# Designing a minibinder for bacterial ribonuclease P protein

The target is the protein component of bacterial ribonuclease P.

Target sequence: MLPKAKRLNLSKDFKFVASGVKINTHNFKVMYKFKGEEEPLVGVAISKQNFKKAVDRNRAKRLCFEVLKKIYPSLKRGLNLVIMPRAQILQGSTDDLSLELGKINDIHKTD

Starting binder: NEEDVEELLELMEAVKDISEEEMDDEEEEEYIIELFLWIVELFEEVMDSLSEETKKNLKKNLKKFISYFMQLFSGSNSKDKIKLQKEFKKFMKQ

Here is the predicted structure of the unmutated complex.
């Protein structure tokens, strides 16, 4: 759904992002760090501890990328962002999850 | 402290999941090994400030992580795999 050009390569980039700011929200563990002024890059890390069935991990990953696609136009340039969903996101809506991430002022452009 | 332990365990689980998803590419293999070694380094840094009970639990998790990772790389001949085996033997002597 979100183009590969807008996605982090987690094997290369996870350590960098994980050394940045960490925020816990109701449905996510969020990590981000700024680098340069390039287009934002986003990624999703799924924990088997939270999603024991493969079908649920695939659903969670898809839902997370739908949420990221929705908020992407508002993200600041240079942002490297990883979200880690909690199990309850499978019960949530894209709109509510997007509003939750929208409250993280430091990652969004000001109008 | 305990916040550092929780963060470390979360990072460890994320690295395991990244490794499983990315393992099939030789270029990604080298980055995955770097992530593994970074987690081992973080374990060592956290250990000095912990109670004996917490150290024991953390060492148990580290041994599971190392065993998992060595199994994941069982078919690889990478130079970095040899470095991993050396670090594992060093840890097990303690």
């Amino acid at each position: 759904m979100l183009p590969k050009a807008k996605r982090l390569n987690l094997s290369k980039d996870f350590k960098f992002v994980a050394s940045g700011v960490k925020i816990n929200t109701h449905n996510f563990k969020v990590m981000y760090k700024f680098k340069g002024e390039e287009e934002p890059l986003v990624g999703v890390a799924i924990s088997k501890q939270n999603f024991k069935k493969a079908v649920d991990r695939n659903r969670a990953k898809r839902l997370c990328f739908e949420v990221l696609k929705k908020i992407y136009p508002s993200l600041k340039r240079g942002l490297n962002l990883v979200i880690m969903p909690r199990a309850q996101i499978l019960q949530g809506s894209t709109d509510d999850l997007s509003l939750e991430l929208g409250k993280i002022n430091d990652i969004h452009k000001t109008d | 402290n305990e916040e550092d332990v929780e963060e470390l365990l979360e990072l460890m689980e994320a690295v395991k999941d990244i490794s499983e998803e990315e393992m099939d590419d030789e270029e990604e293999e080298e980055y995955i090994i770097e992530l593994f070694l970074w987690i081992v380094e973080l374990f060592e840094e956290v250990m000095d400030s912990l109670s004996e009970e917490t150290k024991k639990n953390l060492k148990k998790n580290l041994k599971k992580f190392i065993s998992y990772f060595m199994q994941l790389f069982s078919g690889s001949n990478s130079k970095d795999k040899i470095k991993l085996q050396k670090e594992f033997k060093k840890f097990m002597k303690q």

All structures and outcomes here are computed predictions, with no affinity measurements behind them.

## Variant 1

What follows from changing the binder's glutamate 21 to aspartate (helix 1) and leucine 35 to asparagine (helix 2)?

Result: The modelled interface deteriorates, and the binder cannot be placed reliably. Originally, Glu21 forms a salt bridge with target Lys61, and Leu35 rests against target Ser11 and Lys15. Shortening the acid or losing the hydrophobic side chain could be responsible.

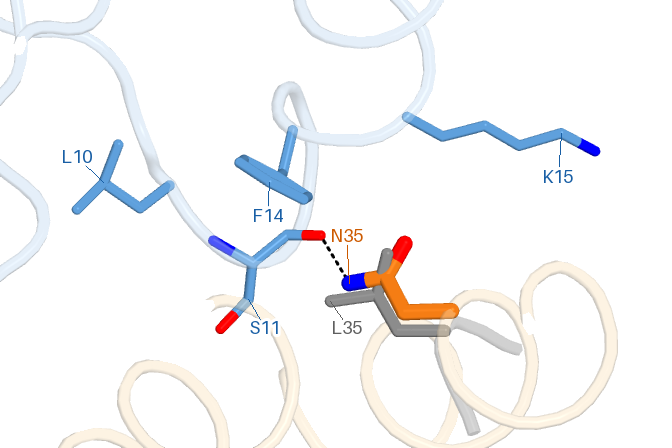
Leucine 35 to asparagine near target Ser11 and Lys15, with the old side chain gray, the new one orange and target residues blue. The close-ups each come from a single predicted structure, whose polar contacts are dashed; the text counts only contacts that most of the models share.

## Variant 2

How does the binder fare with aspartate 17 to glutamate (helix 1) and glutamate 28 to alanine (helix 2)?

Result: The modelled interface deteriorates sharply, leaving no dependable pose. Asp17 originally lies along the target's Ile46–Lys48 loop, hydrogen-bonding to its backbone, while Glu28 hydrogen-bonds to target Asn9 and Ser11. Glutamate may be too long for the loop, and alanine's side chain cannot hydrogen-bond.

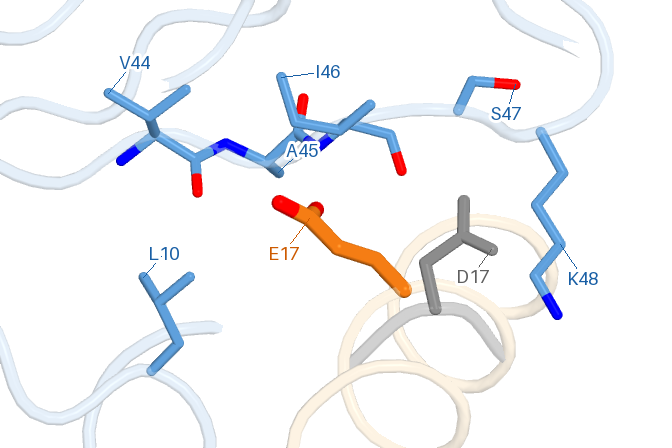
Aspartate 17 to glutamate, overlaid on the earlier pose beside target Ile46, Ser47 and Lys48.

## Variant 3

What about glutamate 10 to aspartate and leucine 11 to tyrosine, both in helix 1?

Result: The modelled interface improves, making this the best design so far. Asp10 preserves the salt bridge to target Lys29. Where leucine met only target Phe14, tyrosine also reaches Met31 and Ala18, hydrogen-bonding to the latter's backbone. Binder Glu13 also engages the target's Ser47–Lys48 stretch, although binder Glu7 loses its bridge to target Lys22. Tyrosine's ring and hydroxyl plausibly help, but neither mutation is tested alone.

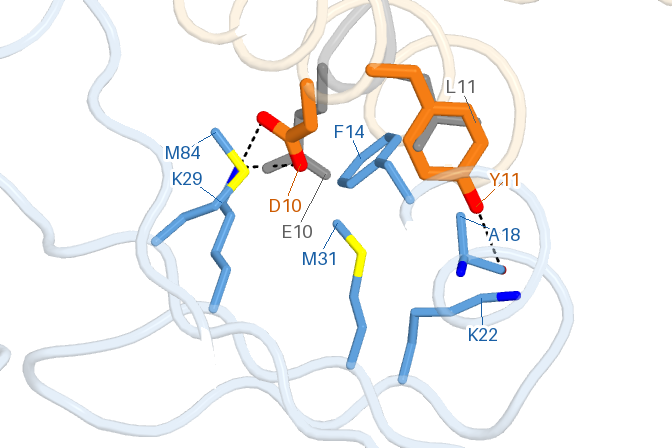
Leucine 11 to tyrosine and glutamate 10 to aspartate, with target Phe14, Ala18, Lys29 and Met31.

## Variant 4

What happens in helix 3 with isoleucine 66 to leucine and methionine 70 to valine?

Result: The modelled interface deteriorates. Neither position makes lasting contact with the target before or after, so contacts do not explain this.

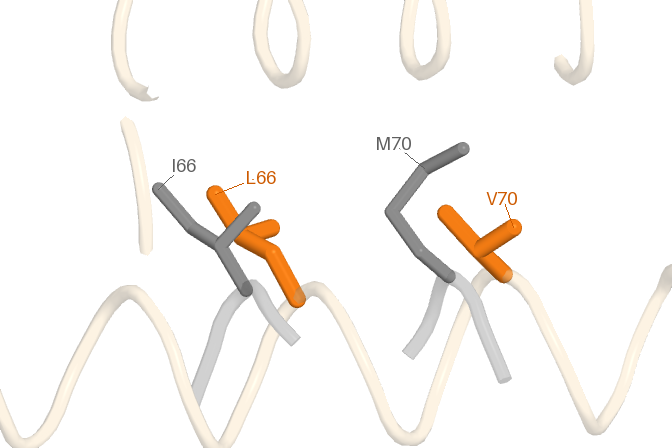
Isoleucine 66 to leucine and methionine 70 to valine, with no target residue close enough to draw.

## Variant 5

What does asparagine 61 to arginine do in helix 3?

Result: There is a large deterioration in the modelled interface. Asparagine makes no regular target contact, and arginine only grazes target Gln49. Elsewhere, binder Glu13 loses its backbone hydrogen bond and Val15 leaves target Phe14, while the binder's salt bridges rearrange. Added positive charge may suit this lysine-rich target poorly.

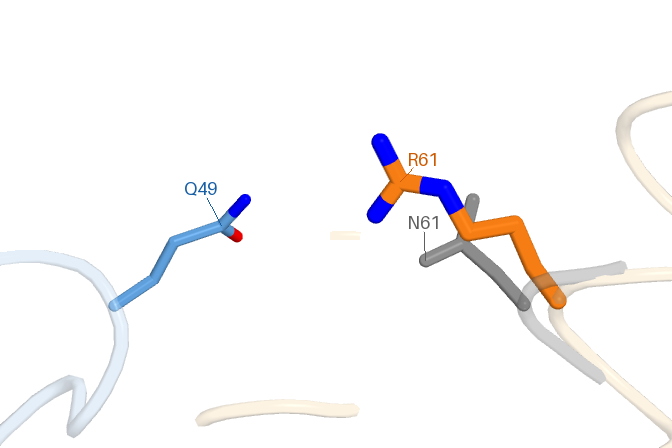
Asparagine 61 to arginine near target Gln49.

## Variant 6

How do glutamate 22 to leucine, in the loop after helix 1, and tyrosine 31 to valine, in helix 2, turn out?

Result: The modelled interface deteriorates severely, and the pose becomes uncertain. Both original residues touch target Ser11, and Tyr31 also meets target Lys12. Purely hydrophobic replacements may be a poor match for this polar patch.

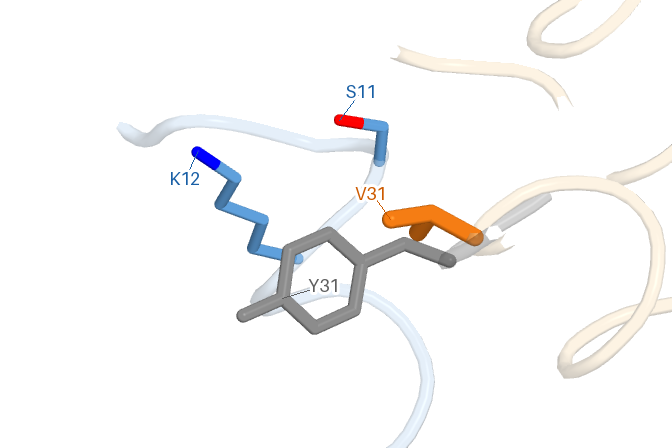
Tyrosine 31 to valine beside target Ser11 and Lys12.

## Variant 7

What comes of aspartate 17 to glutamate with glutamate 21 to alanine in helix 1?

Result: Again the modelled interface deteriorates greatly, with no trustworthy placement. In the best design so far, both acids pair with target Lys61, and Asp17 hydrogen-bonds to the target's Ile46 backbone. Alanine removes a charge, and suspicion grows around Glu17, which this variant shares with variant 2.

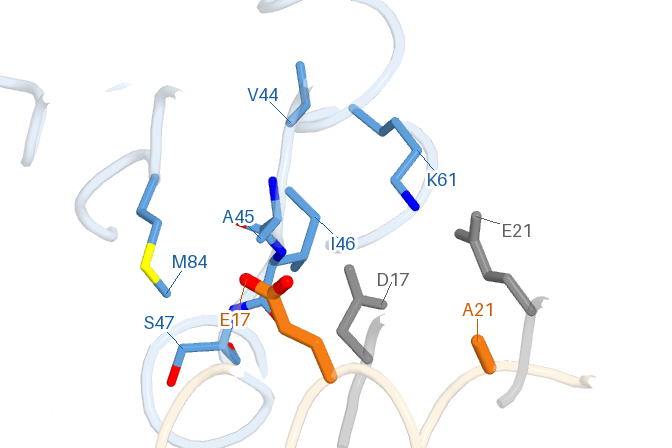
Aspartate 17 to glutamate and glutamate 21 to alanine, overlaid on the earlier pose near target Ile46 and Lys61.

## Variant 8

What is the effect of aspartate 17 to serine (helix 1) with glutamate 28 to glycine (helix 2)?

Result: The modelled interface deteriorates. Serine retains the hydrogen bond to target Ile46 but loses the salt bridge to target Lys61. Glycine gives up hydrogen bonds to target Asn9 and Ser11 and may loosen the helix. A short polar residue at 17 appears sufficient to preserve a pose.

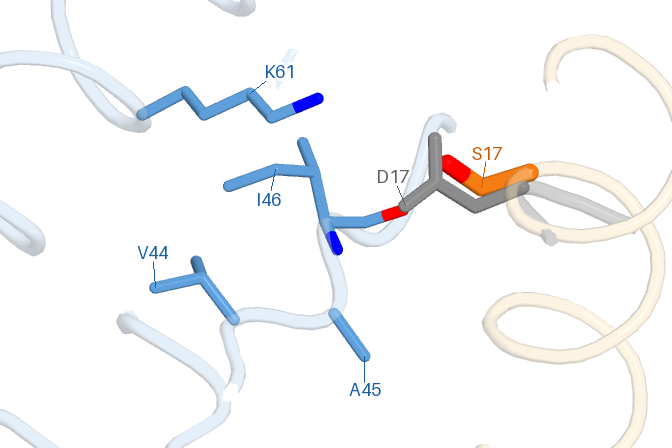
Aspartate 17 to serine beside target Ile46 and Lys61.

## Variant 9

How does glutamate 7 to asparagine, early in helix 1, compare?

Result: This mutation improves the modelled interface and is carried forward. Glutamate merely brushes target Lys22, whereas asparagine settles against it and hydrogen-bonds to target Lys29. Binder Glu6 loses its bridge to Lys29, so a well-placed amide seems worth more here than an extra charge.

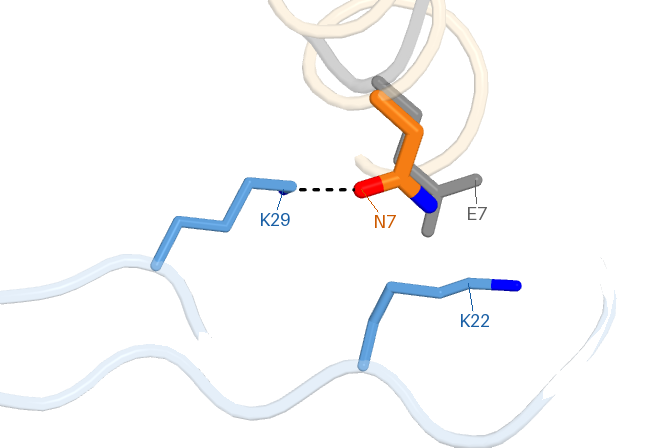
Glutamate 7 to asparagine with target Lys22 and Lys29.

## Variant 10

What about glutamate 21 to aspartate (helix 1) with lysine 93 to serine (helix 4)?

Result: The modelled interface is essentially unchanged, and neither mutation is kept. The shorter acid still reaches target Lys61, and position 93 has no lasting target contact either way. This points toward Asn35 as the trouble in variant 1, although the background differs.

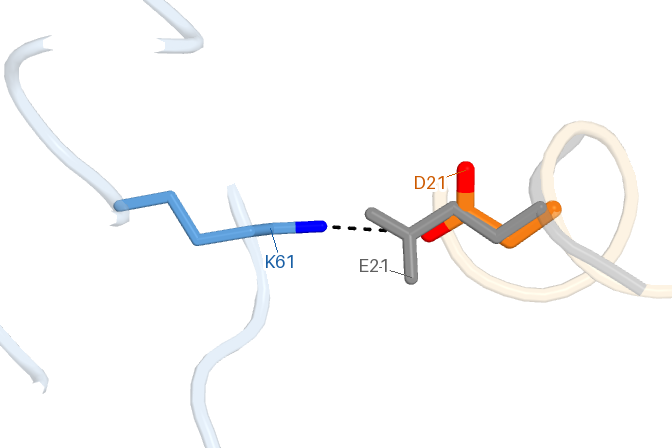
Glutamate 21 to aspartate beside target Lys61.

## Variant 11

What follows from glutamate 6 to serine and glutamate 13 to alanine in helix 1?

Result: The modelled interface deteriorates markedly. Position 6 is marginal before and after. Glu13, however, lies against target Ser47 and Gln49 and hydrogen-bonds to Ser47 and the Lys48 backbone, while alanine only skims Ser47. Losing this hold on the loop is the likelier cause.

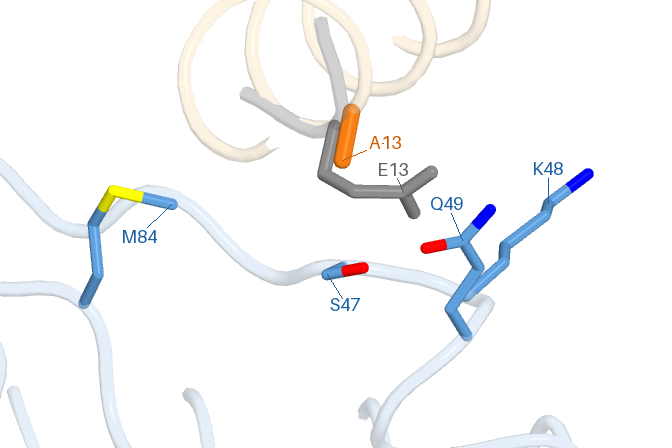
Glutamate 13 to alanine near target Ser47, Lys48 and Gln49.

## Variant 12

How does the binder respond to tyrosine 31 to asparagine (helix 2) and leucine 62 to methionine (helix 3)?

Result: The modelled interface improves, and both mutations join the best design so far. Asn31 keeps tyrosine's contact with target Ser11 but not with Lys12, and binder Glu28 loses its hydrogen bond to that serine. Position 62 makes no persistent target contact with either residue. The contacts do not explain the gain.

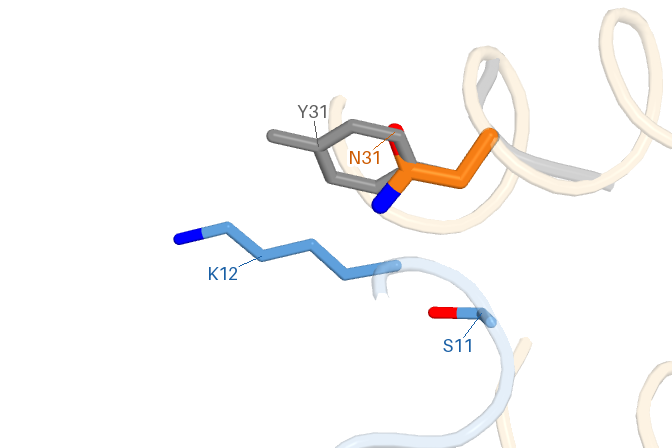
Tyrosine 31 to asparagine beside target Ser11 and Lys12.

## Variant 13

What do glutamate 13 to arginine and alanine 14 to glycine do in helix 1?

Result: The modelled interface deteriorates drastically, and the binder's position becomes unclear. Arginine reverses the charge of the residue holding the target's Lys48 backbone. Glycine removes the methyl group nestled against target Phe14 and Met84 and may weaken the helix. Either could be responsible.

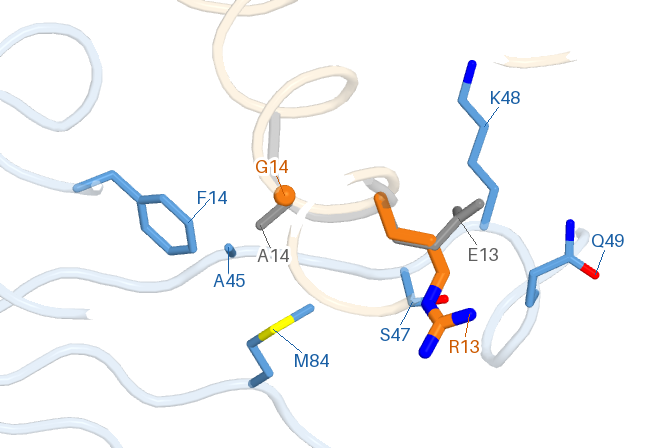
Glutamate 13 to arginine and alanine 14 to glycine, overlaid on the earlier pose near target Phe14, Lys48 and Met84.

## Variant 14

How do glutamate 28 to serine and asparagine 31 to tryptophan fare in helix 2?

Result: The modelled interface deteriorates. Position 28 loses its faint contact with target Ser11, while tryptophan extends position 31's reach from target Ser11 to Lys12. However, binder Glu13 and Asp17 lose their hydrogen bonds to the target backbone, suggesting that the pair of mutations shifts helix 1.

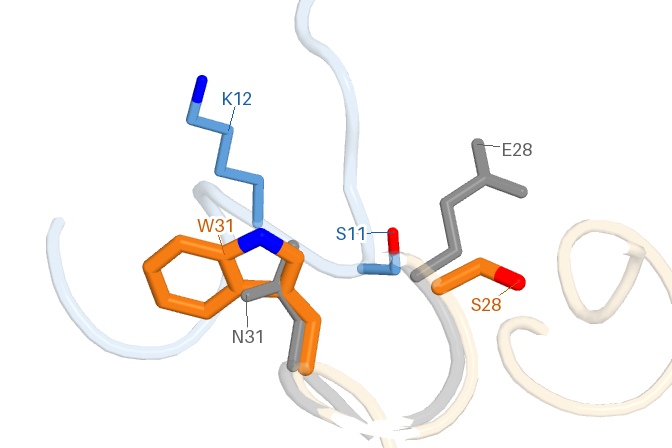
Asparagine 31 to tryptophan and glutamate 28 to serine, with target Ser11 and Lys12.

## Variant 15

What happens with isoleucine 18 to alanine in helix 1?

Result: The modelled interface holds about level, so isoleucine stays. Isoleucine touches target Leu10, Ser11 and Phe14, and alanine reaches only Leu10. Binder Glu22 gains contact with target Asn9 and Ser11, perhaps compensating.

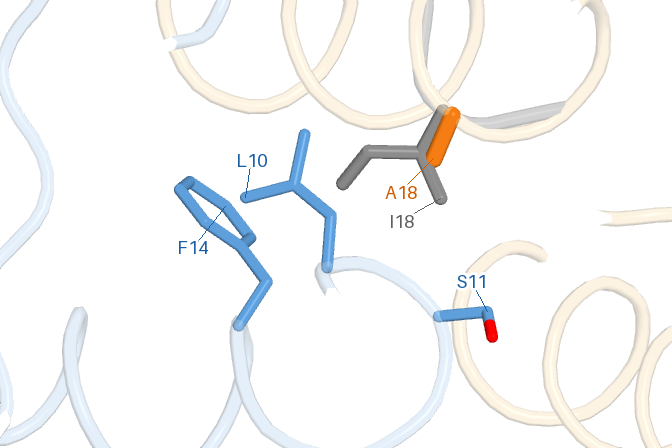
Isoleucine 18 to alanine among target Leu10, Ser11 and Phe14.

## Variant 16

What comes of aspartate 17 to methionine (helix 1) and tryptophan 38 to aspartate (helix 2)?

Result: The modelled interface deteriorates heavily, with no reliable pose. Methionine cannot reproduce Asp17's salt bridge to target Lys61 and is ill suited to hydrogen-bonding with target Ile46. Aspartate replaces a broad ring covering target Phe14, Lys15 and Ala18 with a small charged group. Both could contribute.

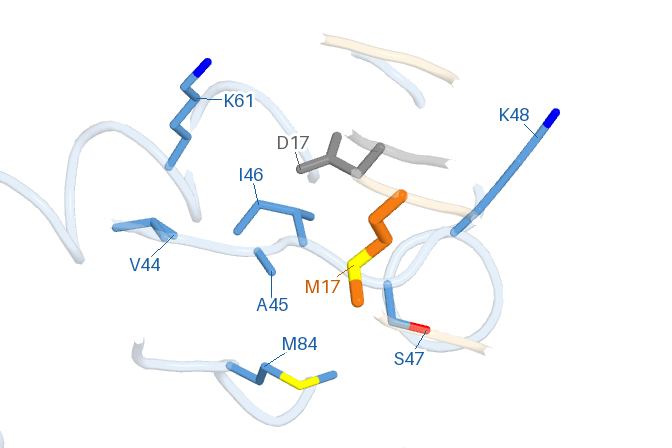
Aspartate 17 to methionine near target Ile46 and Lys61.

## Variant 17

What does aspartate 17 to lysine do on its own in helix 1?

Result: A steep deterioration of the modelled interface follows, and the placement is again uncertain. A long, positive side chain replaces the short acid linking target Ile46 and Lys61. Crowding and charge repulsion are both plausible.

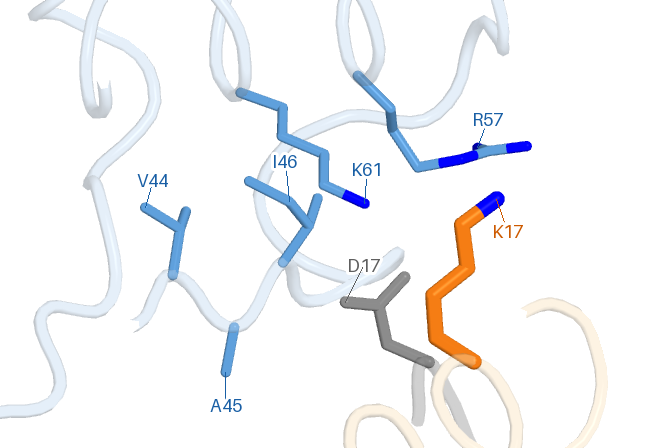
Aspartate 17 to lysine near target Ile46, Arg57 and Lys61.

## Variant 18

How do tyrosine 11 to tryptophan and isoleucine 18 to leucine compare in helix 1?

Result: The modelled interface deteriorates substantially. Tryptophan still meets target Phe14, Ala18 and Lys22 and adds Met31, but loses tyrosine's hydrogen bond to Ala18. Leu18 retains only target Leu10. Since Ala18 in the binder loses the same contacts harmlessly in variant 15, tryptophan is the stronger suspect, though leucine's shape could matter.

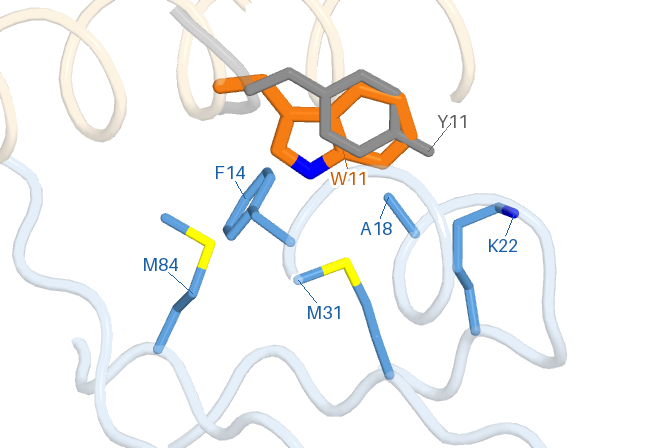
Tyrosine 11 to tryptophan with target Phe14, Ala18, Lys22 and Met31.

## Variant 19

What is the effect of alanine 14 to leucine in helix 1?

Result: The modelled interface deteriorates sharply. Leucine adds target Ala45 to alanine's partners, Phe14 and Met84, and binder Asp17 gains a bridge to target Lys48. But binder Asn7 loses its contacts with target Lys22 and Lys29, and binder Asp10 no longer lies against Lys29. The extra bulk probably displaces the start of the helix.

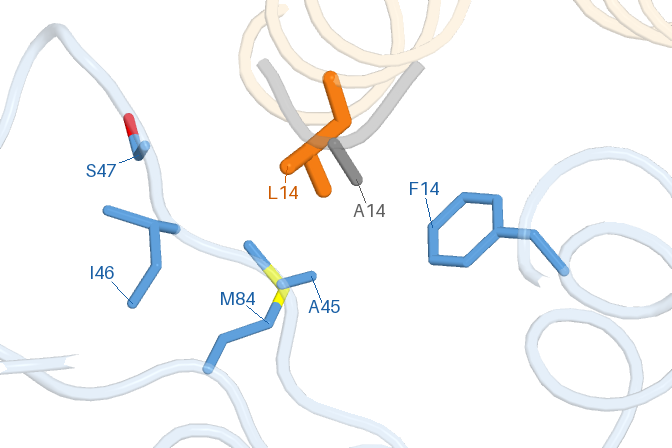
Alanine 14 to leucine among target Phe14, Ala45 and Met84.

## What this target wants

The best design overall is variant 12, whose modelled interface is confident and greatly improved over the start. It carries Asn7, Asp10, Tyr11, Asn31 and Met62.

Final binder: NEEDVENLLDYMEAVKDISEEEMDDEEEEENIIELFLWIVELFEEVMDSLSEETKKNLKKNMKKFISYFMQLFSGSNSKDKIKLQKEFKKFMKQ

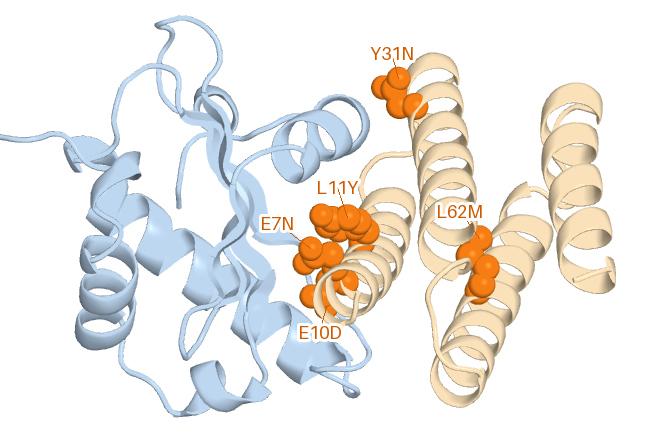
The final complex, with the target pale blue, the binder pale orange and mutated side chains as orange spheres.

The predictions favor a hydrophobic center around target Phe14, made from binder Tyr11, Ala14, Val15, Ile18 and Trp38, with Leu35 alongside. Position 11 does best with tyrosine, whose hydroxyl can reach the target backbone, and position 14 with a small alanine. Position 18 tolerates trimming.

Around this center, they favor polar and acidic side chains. Binder Asn7 and Asp10 meet target Lys29, while Glu13 and a short Asp17 hold the backbone of the target's Ile46–Gln49 loop. Binder Glu20 pairs with target Lys48, and either acid at 21 pairs with target Lys61. Binder Glu22 and Asn31 sit by target Ser11.

The models argue against bulk at 14, long or positive side chains at 17, arginine at 61, and probably removing the acid at 13. Many of these preferences rest on paired mutations and remain tentative.